Nanobody mutations at the strand surface of a Lysobacter DUF2188 protein

The nanobody covered a surface of the Lysobacter DUF2188 domain-containing protein formed by β-strands and their adjoining loops, where aromatic and aliphatic side chains lay among charged ones. All structures and outcomes described here were computed, and none was tested experimentally. Residues are numbered sequentially along each chain, without an antibody numbering scheme.

Target: MRRVTFYAMQVGDHWEVACSQRGIEPQRHEDRARALAAAQEGAQGLWARERIATAVVVSEDDGGWHQAATYGDLLDF

Starting nanobody: QVQLVESGGGLVQAGASLRLSCAASGSVWGDESNGIGWYRQAPGKQRELVAAIIWSWFTENYADSVKGRFTISRDRAKNMVYLQMNSLKPEDTAVYYCNFIGKQIDFRWNSWGQGTQVTVSS

Here is the predicted structure of the unmutated complex.
Amino acid sequence: MRRVTFYAMQVGDHWEVACSQRGIEPQRHEDRARALAAAQEGAQGLWARERIATAVVVSEDDGGWHQAATYGDLLDF
Amino acid sequence: QVQLVESGGGLVQAGASLRLSCAASGSVWGDESNGIGWYRQAPGKQRELVAAIIWSWFTENYADSVKGRFTISRDRAKNMVYLQMNSLKPEDTAVYYCNFIGKQIDFRWNSWGQGTQVTVSS
């Protein structure tokens, strides 16, 4: 895995933000907009503070997942 | 490519347990950002994610309605993901599906399996 990924997802009737980096606890949110905003803030902040490349992935109604944002470039591909 | 097959459903009494299985093959195991979710769909309701495991996470995620009763787990040696369902209630009655989580499903998948029926009688 190259990017640290923040997941904004609906689980049951609530939304959560989870992160692929160990030690970051899931955050509960009441709706998609708040979860997405929190995921973007976390991803952008991690890039800004630590220069760790990040992504935001959000769940879709049809069971799919969509990459909503990336922060920082991957230099080694 | 990625093939997911559900099994283990049945008809049980309230309070019983079932273990659902999700046989996964292909590239599902190759990227730490990937994972598997268990979803359910009751008649007349939308499909909802009830449990999720992502390979890089230290913690699984659950819907409030199943937290403490359901446990998602994986067995990499057998290429299986499980949903252990304890203390089943009639409101858990649904068709249960497993599906892929992660960037590899950016291609809007419409490939739900047949699912496995769970029926909990009072």
């Amino acid at each position: 895995m190259r990017r640290v990924t923040f997941y904004a997802m609906q689980v049951g009737d609530h939304w959560e933000v989870a992160c692929s980096q160990r030690g970051i606890e899931p955050q509960r949110h009441e709706d998609r907009a708040r979860a997405l905003a929190a995921a973007q803030e976390g991803a952008q902040g991690l890039w800004a503070r630590e220069r760790i490349a990040t992504a935001v992935v959000v769940s879709e109604d049809d069971g799919g997942w969509h990459q909503a944002a990336t922060y920082g470039d991957l230099l080694d591909f | 490519q990625v093939q997911l097959v559900e099994s283990g459903g049945g008809l049980v009494q309230a309070g019983a347990s079932l273990r659902l299985s999700c046989a996964a093959s292909g590239s599902v195991w190759g990227d730490e950002s990937n994972g598997i979710g268990w979803y359910r769909q009751a008649p007349g309701k939308q499909r909802e994610l009830v449990a999720a495991i992502i390979w890089s996470w230290f913690t699984e995620n659950y819907a409030d309605s199943v937290k403490g009763r359901f446990t998602i787990s994986r067995d990499r040696a057998k290429n299986m993901v499980y949903l252990q369902m304890n203390s089943l209630k009639p409101e858990d009655t649904a068709v249960y599906y497993c599906n892929f989580i992660g960037k590899q499903i950016d291609f809007r998948w419409n490939s739900w399996g047949q699912g496995t029926q769970v029926t909990v009688s009072s």

In the starting model, binder Ile54 and Trp57 in CDR2 lay against target Tyr7, and Ile101 in CDR3 against target Trp65. Framework Asp64 formed a salt bridge with target Arg28. Each candidate was made by mutating the binder in the current lead, initially this design, and was compared with that lead.

1. As a result of Ser33Thr/Ile54Glu/Lys103Asn, predicted affinity was lost. Ser33 in CDR1 had hydrogen-bonded to target Tyr7 through its backbone, Ile54 had rested on that residue, and Lys103 in CDR3 had only grazed the target. A carboxylate may have suited the aromatic surface poorly, but the candidate could not be placed reliably and no mutation was isolated.

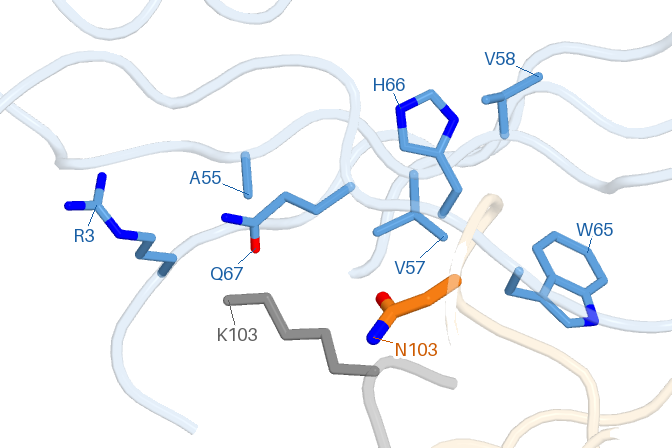
Lys103Asn overlaid on the earlier pose near target Arg3, Val57 and Gln67, with the old side chain gray, the new one orange and target residues blue. Here and below, any dashes link polar atoms that lie close in one sampled model; only those that persist from model to model count as bonds in the text.

2. Ile105Arg was classified as affinity-neutral in the prediction. This CDR3 isoleucine had no persistent contact to lose, and the arginine's position remained uncertain because the modelled complex was unreliable. The lead was unchanged.

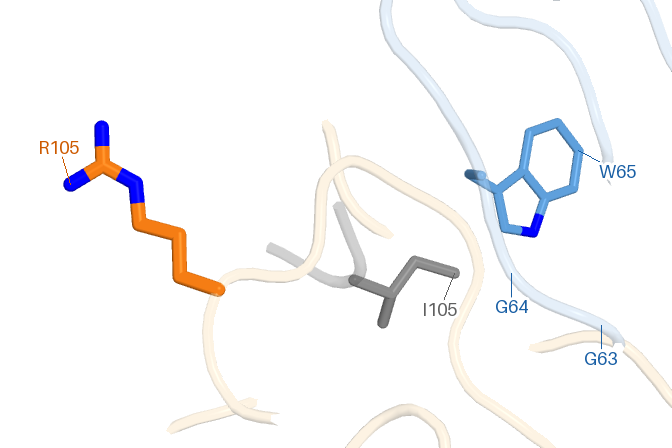
Ile105Arg overlaid on the earlier pose near target Gly63, Gly64 and Trp65.

3. Carrying Asn110Leu, the binder formed a predicted interaction that roughly matched the current lead's. Neither side chain at this CDR3 position engaged the target steadily. Binder Trp57 lost its hydrogen bond to the target Cys19 backbone at no evident cost, and the mutation was not kept.

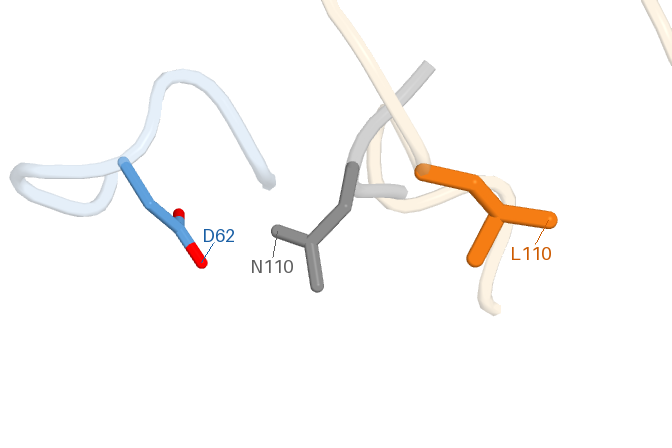
Asn110Leu beside target Asp62.

4. The modelled interface after Asp106Gly was plausibly as stable as before. Neither residue held a lasting contact from this part of CDR3. Binder Phe100 gained a backbone hydrogen bond to target Trp65 while Trp57 left target Tyr7, changes that may have offset each other. The starting design remained the lead.

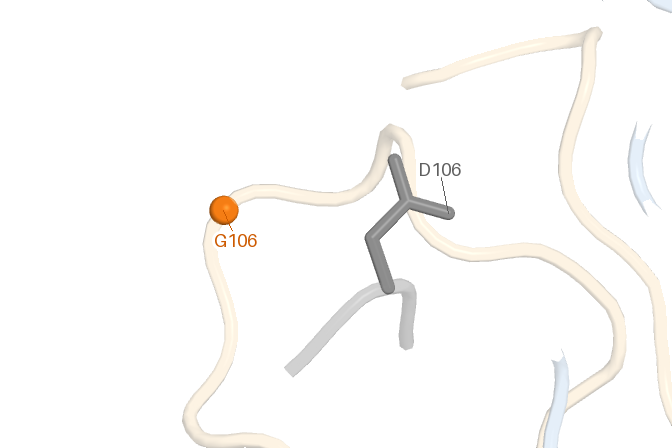
Asp106Gly, with the old binder overlaid on the new pose and no target residue near enough to draw.

5. Ile36Met brought a large gain in predicted affinity and became the current lead. Neither residue at this CDR1 position touched the target steadily, yet the binder repositioned: Trp57 left target Tyr7 and Met9 and gained contact with Arg22, while Leu49 left target Val11. These contacts did not explain the gain, although the flexible methionine may have acted through the nanobody's internal packing.

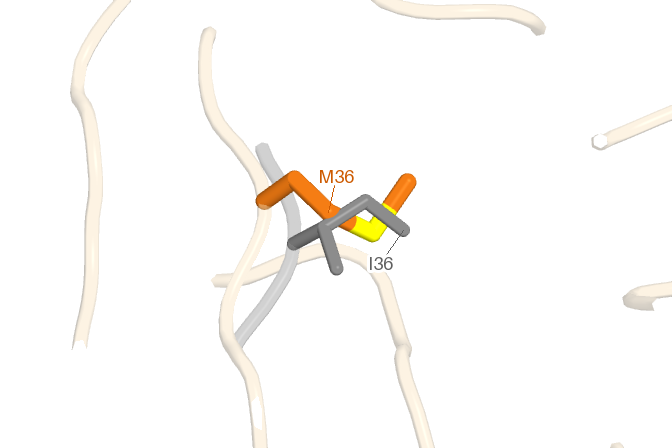
Ile36Met, with no target residue near enough to draw.

6. Ile101Val/Gly102Arg/Lys103Gly was predicted to be strongly affinity-reducing. Val101 preserved contact with target Tyr7 and Trp65, Arg102 leaned on Trp65, and Gly103, like the lysine, made only glancing contact. The pose nevertheless moved, perhaps because relocating a glycine altered the conformations open to CDR3.

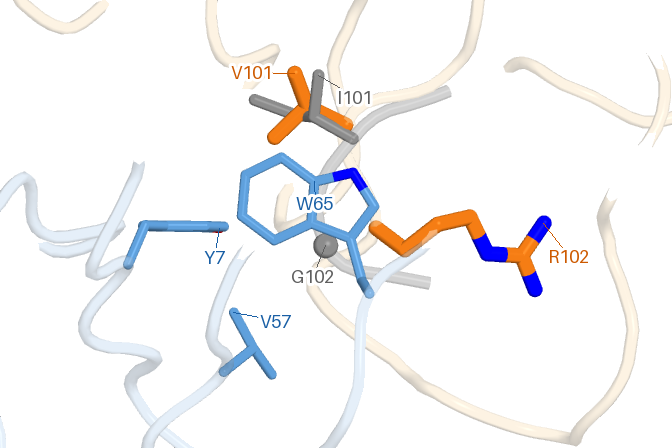
Gly102Arg and Ile101Val with target Tyr7, Val57 and Trp65.

7. Carrying Ala52Pro/Ile101Leu, the binder formed a stronger predicted interaction, and both mutations were kept. In CDR2, alanine had merely brushed target Met9, whereas the proline ring lay against both Met9 and Val11. Leu101 retained the contacts with target Tyr7 and Trp65. Better nonpolar coverage was a plausible cause, though the mutations were not separated and a potential repulsion between binder Glu48 and target Asp13 also disappeared.

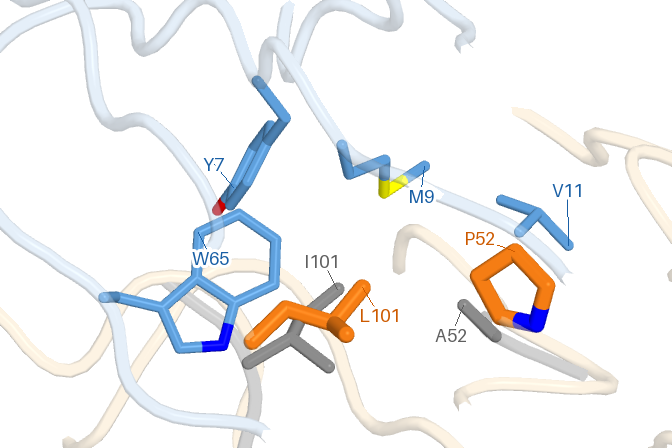
Ile101Leu and Ala52Pro with target Tyr7, Met9, Val11 and Trp65.

8. The modelled interface after Gly35Val was plausibly less stable. Valine reached target Tyr7 from a CDR1 position that had made no steady contact, but binder Asn34 lost target Ser20, Tyr39 lost target Gly63, and Arg47 lost its backbone hydrogen bond to target Asp62. The branched side chain may have disturbed a fit that depended on glycine's small size or flexibility.

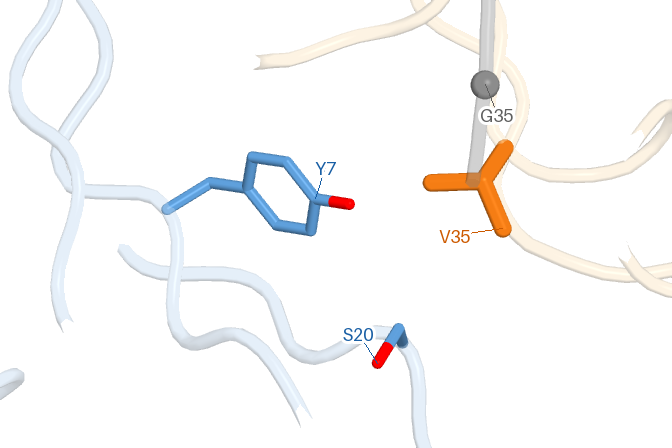
Gly35Val with target Tyr7 and Ser20.

9. As a result of Asn34Leu/Trp57Ser/Asn110Thr, predicted affinity was gained, and this candidate became the current lead. Asn34 had touched target Tyr7 and Ser20, whereas leucine lay on the more hydrophobic patch of Tyr7, Met9 and Ala18. Trp57 had spread along the target loop from Arg22 to Pro26; serine kept Pro26 and hydrogen-bonded to Glu25. Thr110 reached target Gly63, and binder Ile105 now met target Val57. The new side chains appeared suited to their surroundings, but their individual contributions were unresolved.

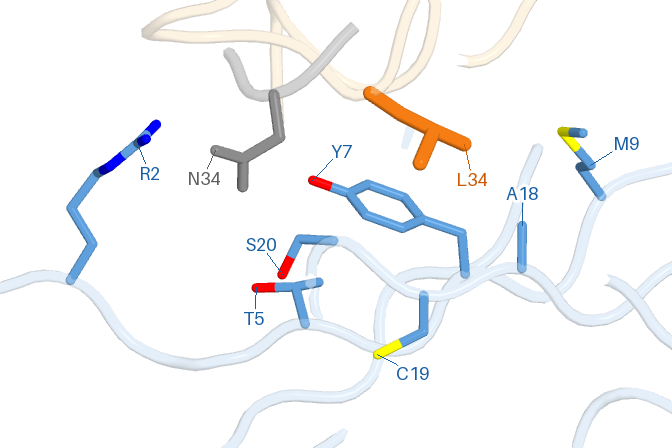
Asn34Leu with target Tyr7, Met9, Ala18 and Ser20.

10. Glu32Asp/Arg108Leu was classified as strongly affinity-reducing in the model. Either acid at CDR1 position 32 only grazed target Arg2. In CDR3, Arg108 had lacked a steady partner, whereas leucine settled on target Val57, Trp65, His66 and Gln67. The binder shifted, however, and Leu34 came away from target Met9 and Ala18.

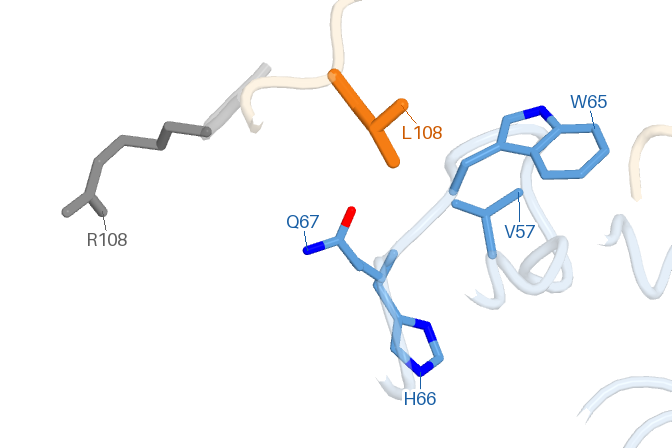
Arg108Leu with target Val57, Trp65, His66 and Gln67, the old binder overlaid on the new pose.

11. Carrying Thr59Gln/Arg108Leu, the binder formed a far weaker predicted interaction. Thr59 in CDR2 had hydrogen-bonded to target Glu25 and touched Pro26, but the longer glutamine kept only Pro26. Leu108 took the same site as before, and in the altered pose binder Leu34 and Ile54 both lost target Met9.

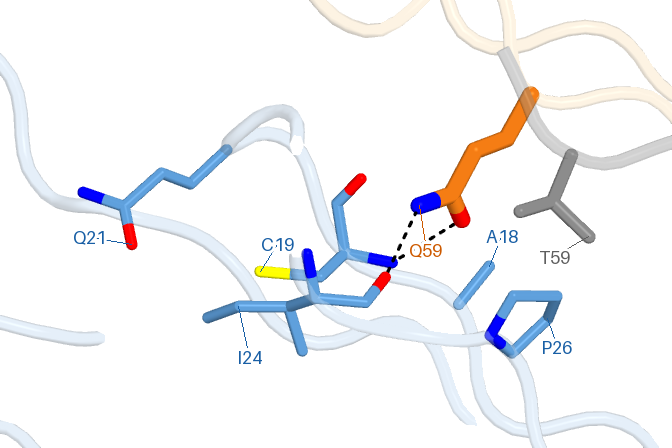
Thr59Gln with target Cys19, Ile24 and Pro26, the old binder overlaid on the new pose.

12. The modelled interface after Phe58Tyr/Asp106His was plausibly less stable. Phe58 in CDR2 had only brushed target Arg22, and tyrosine made no lasting contact. In this lead, unlike the starting design, Asp106 paired backbone to backbone with target Trp65 and hydrogen-bonded to His66 and the Gln67 backbone. Histidine kept none of this, and binder Ile105 lost target Trp65 and Gln67, making position 106 the likelier cause.

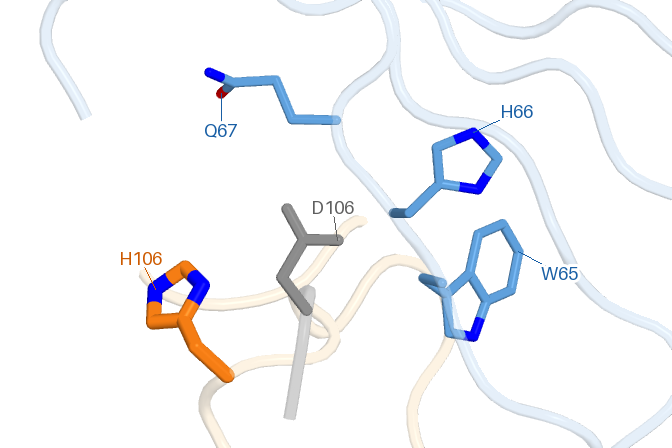
Asp106His with target Trp65, His66 and Gln67.

13. Arg108Leu alone caused a large loss of predicted affinity, and so was sufficient for a decline like those of candidates 10 and 11. Leucine again covered target Val57 and Trp65 to Gln67, the very surface occupied by binder Ile105. As the pose moved, Ile105 lost target Val57 and Leu34 lost target Met9 and Ala18. The added hydrophobe apparently competed with an existing anchor.

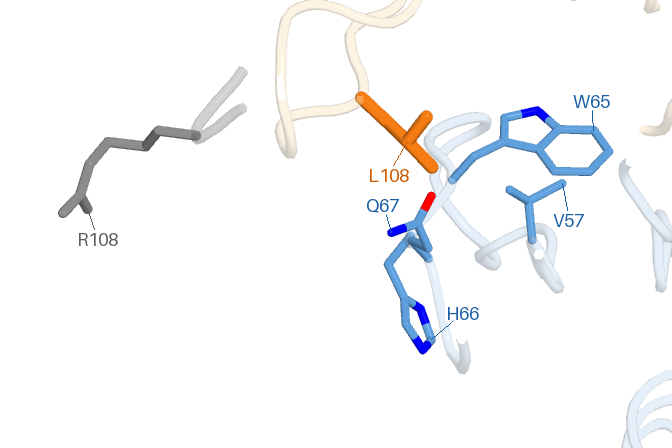
Arg108Leu with target Val57, Trp65, His66 and Gln67, the old binder overlaid on the new pose.

14. Glu32Asp/Thr59Gln/Arg108Leu was predicted to be strongly affinity-reducing. Asp32 stayed marginal, and Gln59 exchanged the hydrogen bond to target Glu25 for one to the Ile24 backbone. The displacement seen with Leu108 recurred, again pulling Leu34 off target Met9 and Ala18, so the other mutations offered no evident rescue.

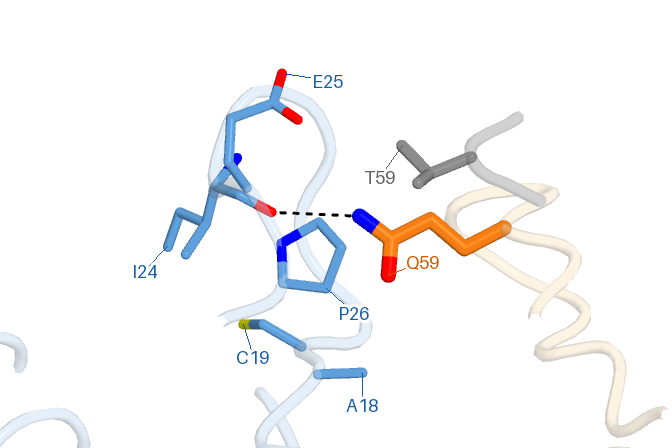
Thr59Gln with target Ile24, Glu25 and Pro26, the old binder overlaid on the new pose.

15. Carrying Gly35Val, the binder formed a far weaker predicted interaction than the current lead. Valine again reached target Tyr7, but the pose changed and neighbouring Leu34 lost target Tyr7, Met9 and Ala18. The penalty exceeded that in candidate 8, possibly because there was now a well-seated leucine to dislodge.

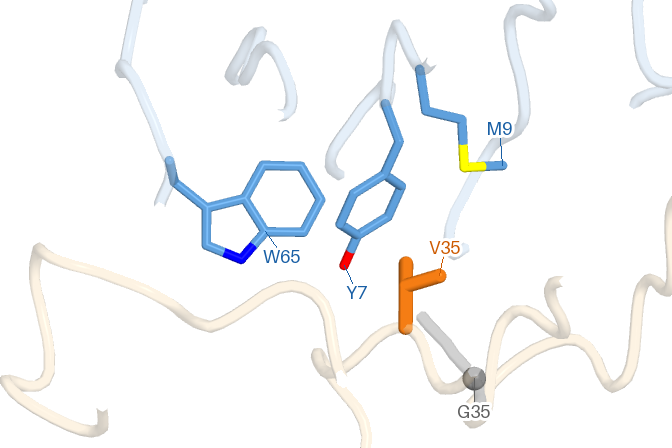
Gly35Val with target Tyr7, Met9 and Trp65.

16. The modelled interface after Gly35Val/Thr59Gln/Lys103Ile was plausibly much less stable. Val35 met target Tyr7, Gln59 traded target Glu25 for the Ile24 backbone, and Ile103 lay on target Val57 and Gln67, where lysine had only grazed Trp65. The binder moved and Leu34 again lost its patch, as with Gly35Val alone.

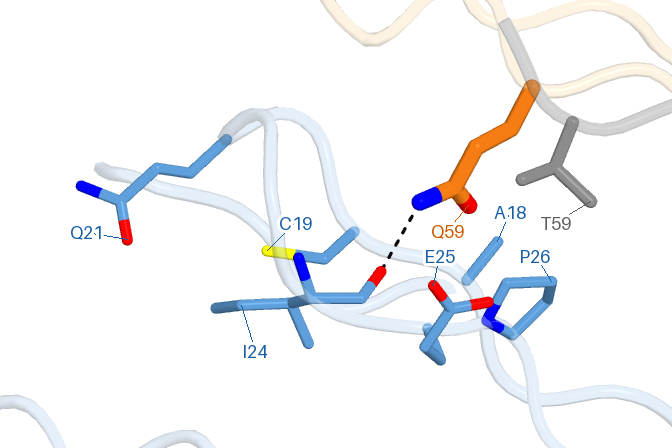
Thr59Gln with target Ile24, Glu25 and Pro26, the old binder overlaid on the new pose.

17. As a result of Asp31Thr/Asp106Gly, much predicted affinity was lost. Thr31 in CDR1 preserved the backbone hydrogen bond to target Arg2, whereas Gly106 lost all steady contact with target Trp65, His66 and Gln67. Although not isolated here, Asp106Gly was the likelier cause, and had probably been tolerated in candidate 4 because the aspartate was not yet engaged.

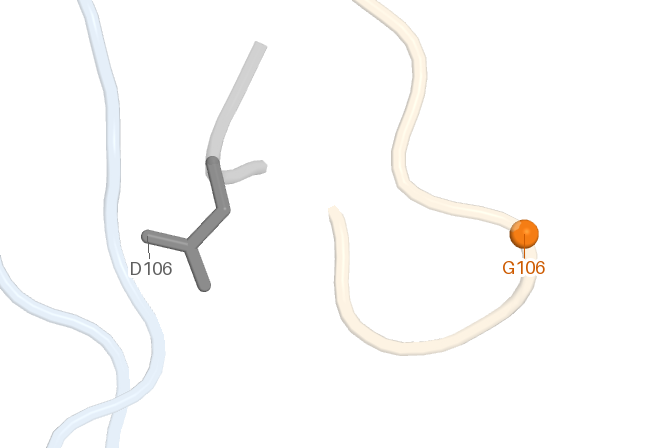
Asp106Gly, with the old binder overlaid on the new pose and no target residue near enough to draw.

The best design overall was candidate 9, which carried Asn34Leu/Ile36Met/Ala52Pro/Trp57Ser/Ile101Leu/Asn110Thr. Its predicted binding was far better than that of the starting nanobody, and its interface was modelled with confidence.

Final nanobody: QVQLVESGGGLVQAGASLRLSCAASGSVWGDESLGMGWYRQAPGKQRELVAPIIWSSFTENYADSVKGRFTISRDRAKNMVYLQMNSLKPEDTAVYYCNFLGKQIDFRWTSWGQGTQVTVSS

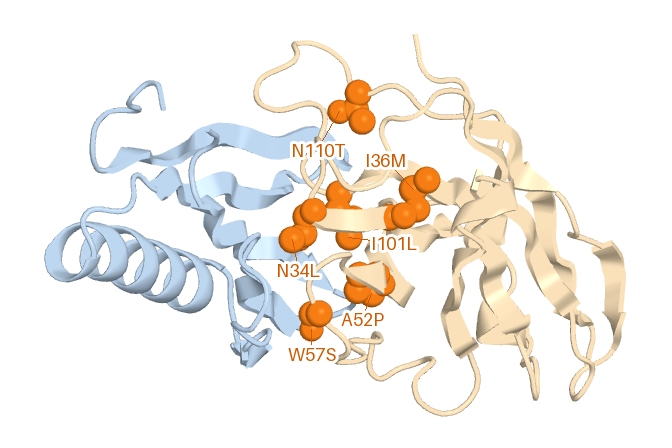
The final complex, with the target pale blue, the binder pale orange and side chains differing from the start shown as orange spheres.

The predictions favored nonpolar side chains over the target's hydrophobic strand surface: binder Leu34 on target Tyr7, Met9 and Ala18, Pro52 and Ile54 on target Met9, and Leu101 and Ile105 on target Trp65. Around these they favored compact hydrogen-bonding residues, with binder Ser57 and Thr59 at target Glu25 and Asp106 along the target strand from Trp65 to Gln67. Most of these preferences were inferred from contacts and combined mutations, whereas the benefit of Met36, apparently indirect, was seen in isolation. The predictions also favored retaining binder Gly35 and Arg108. Valine and leucine, respectively, were the substitutions to avoid there, since each added a hydrophobic contact while disrupting those already in place.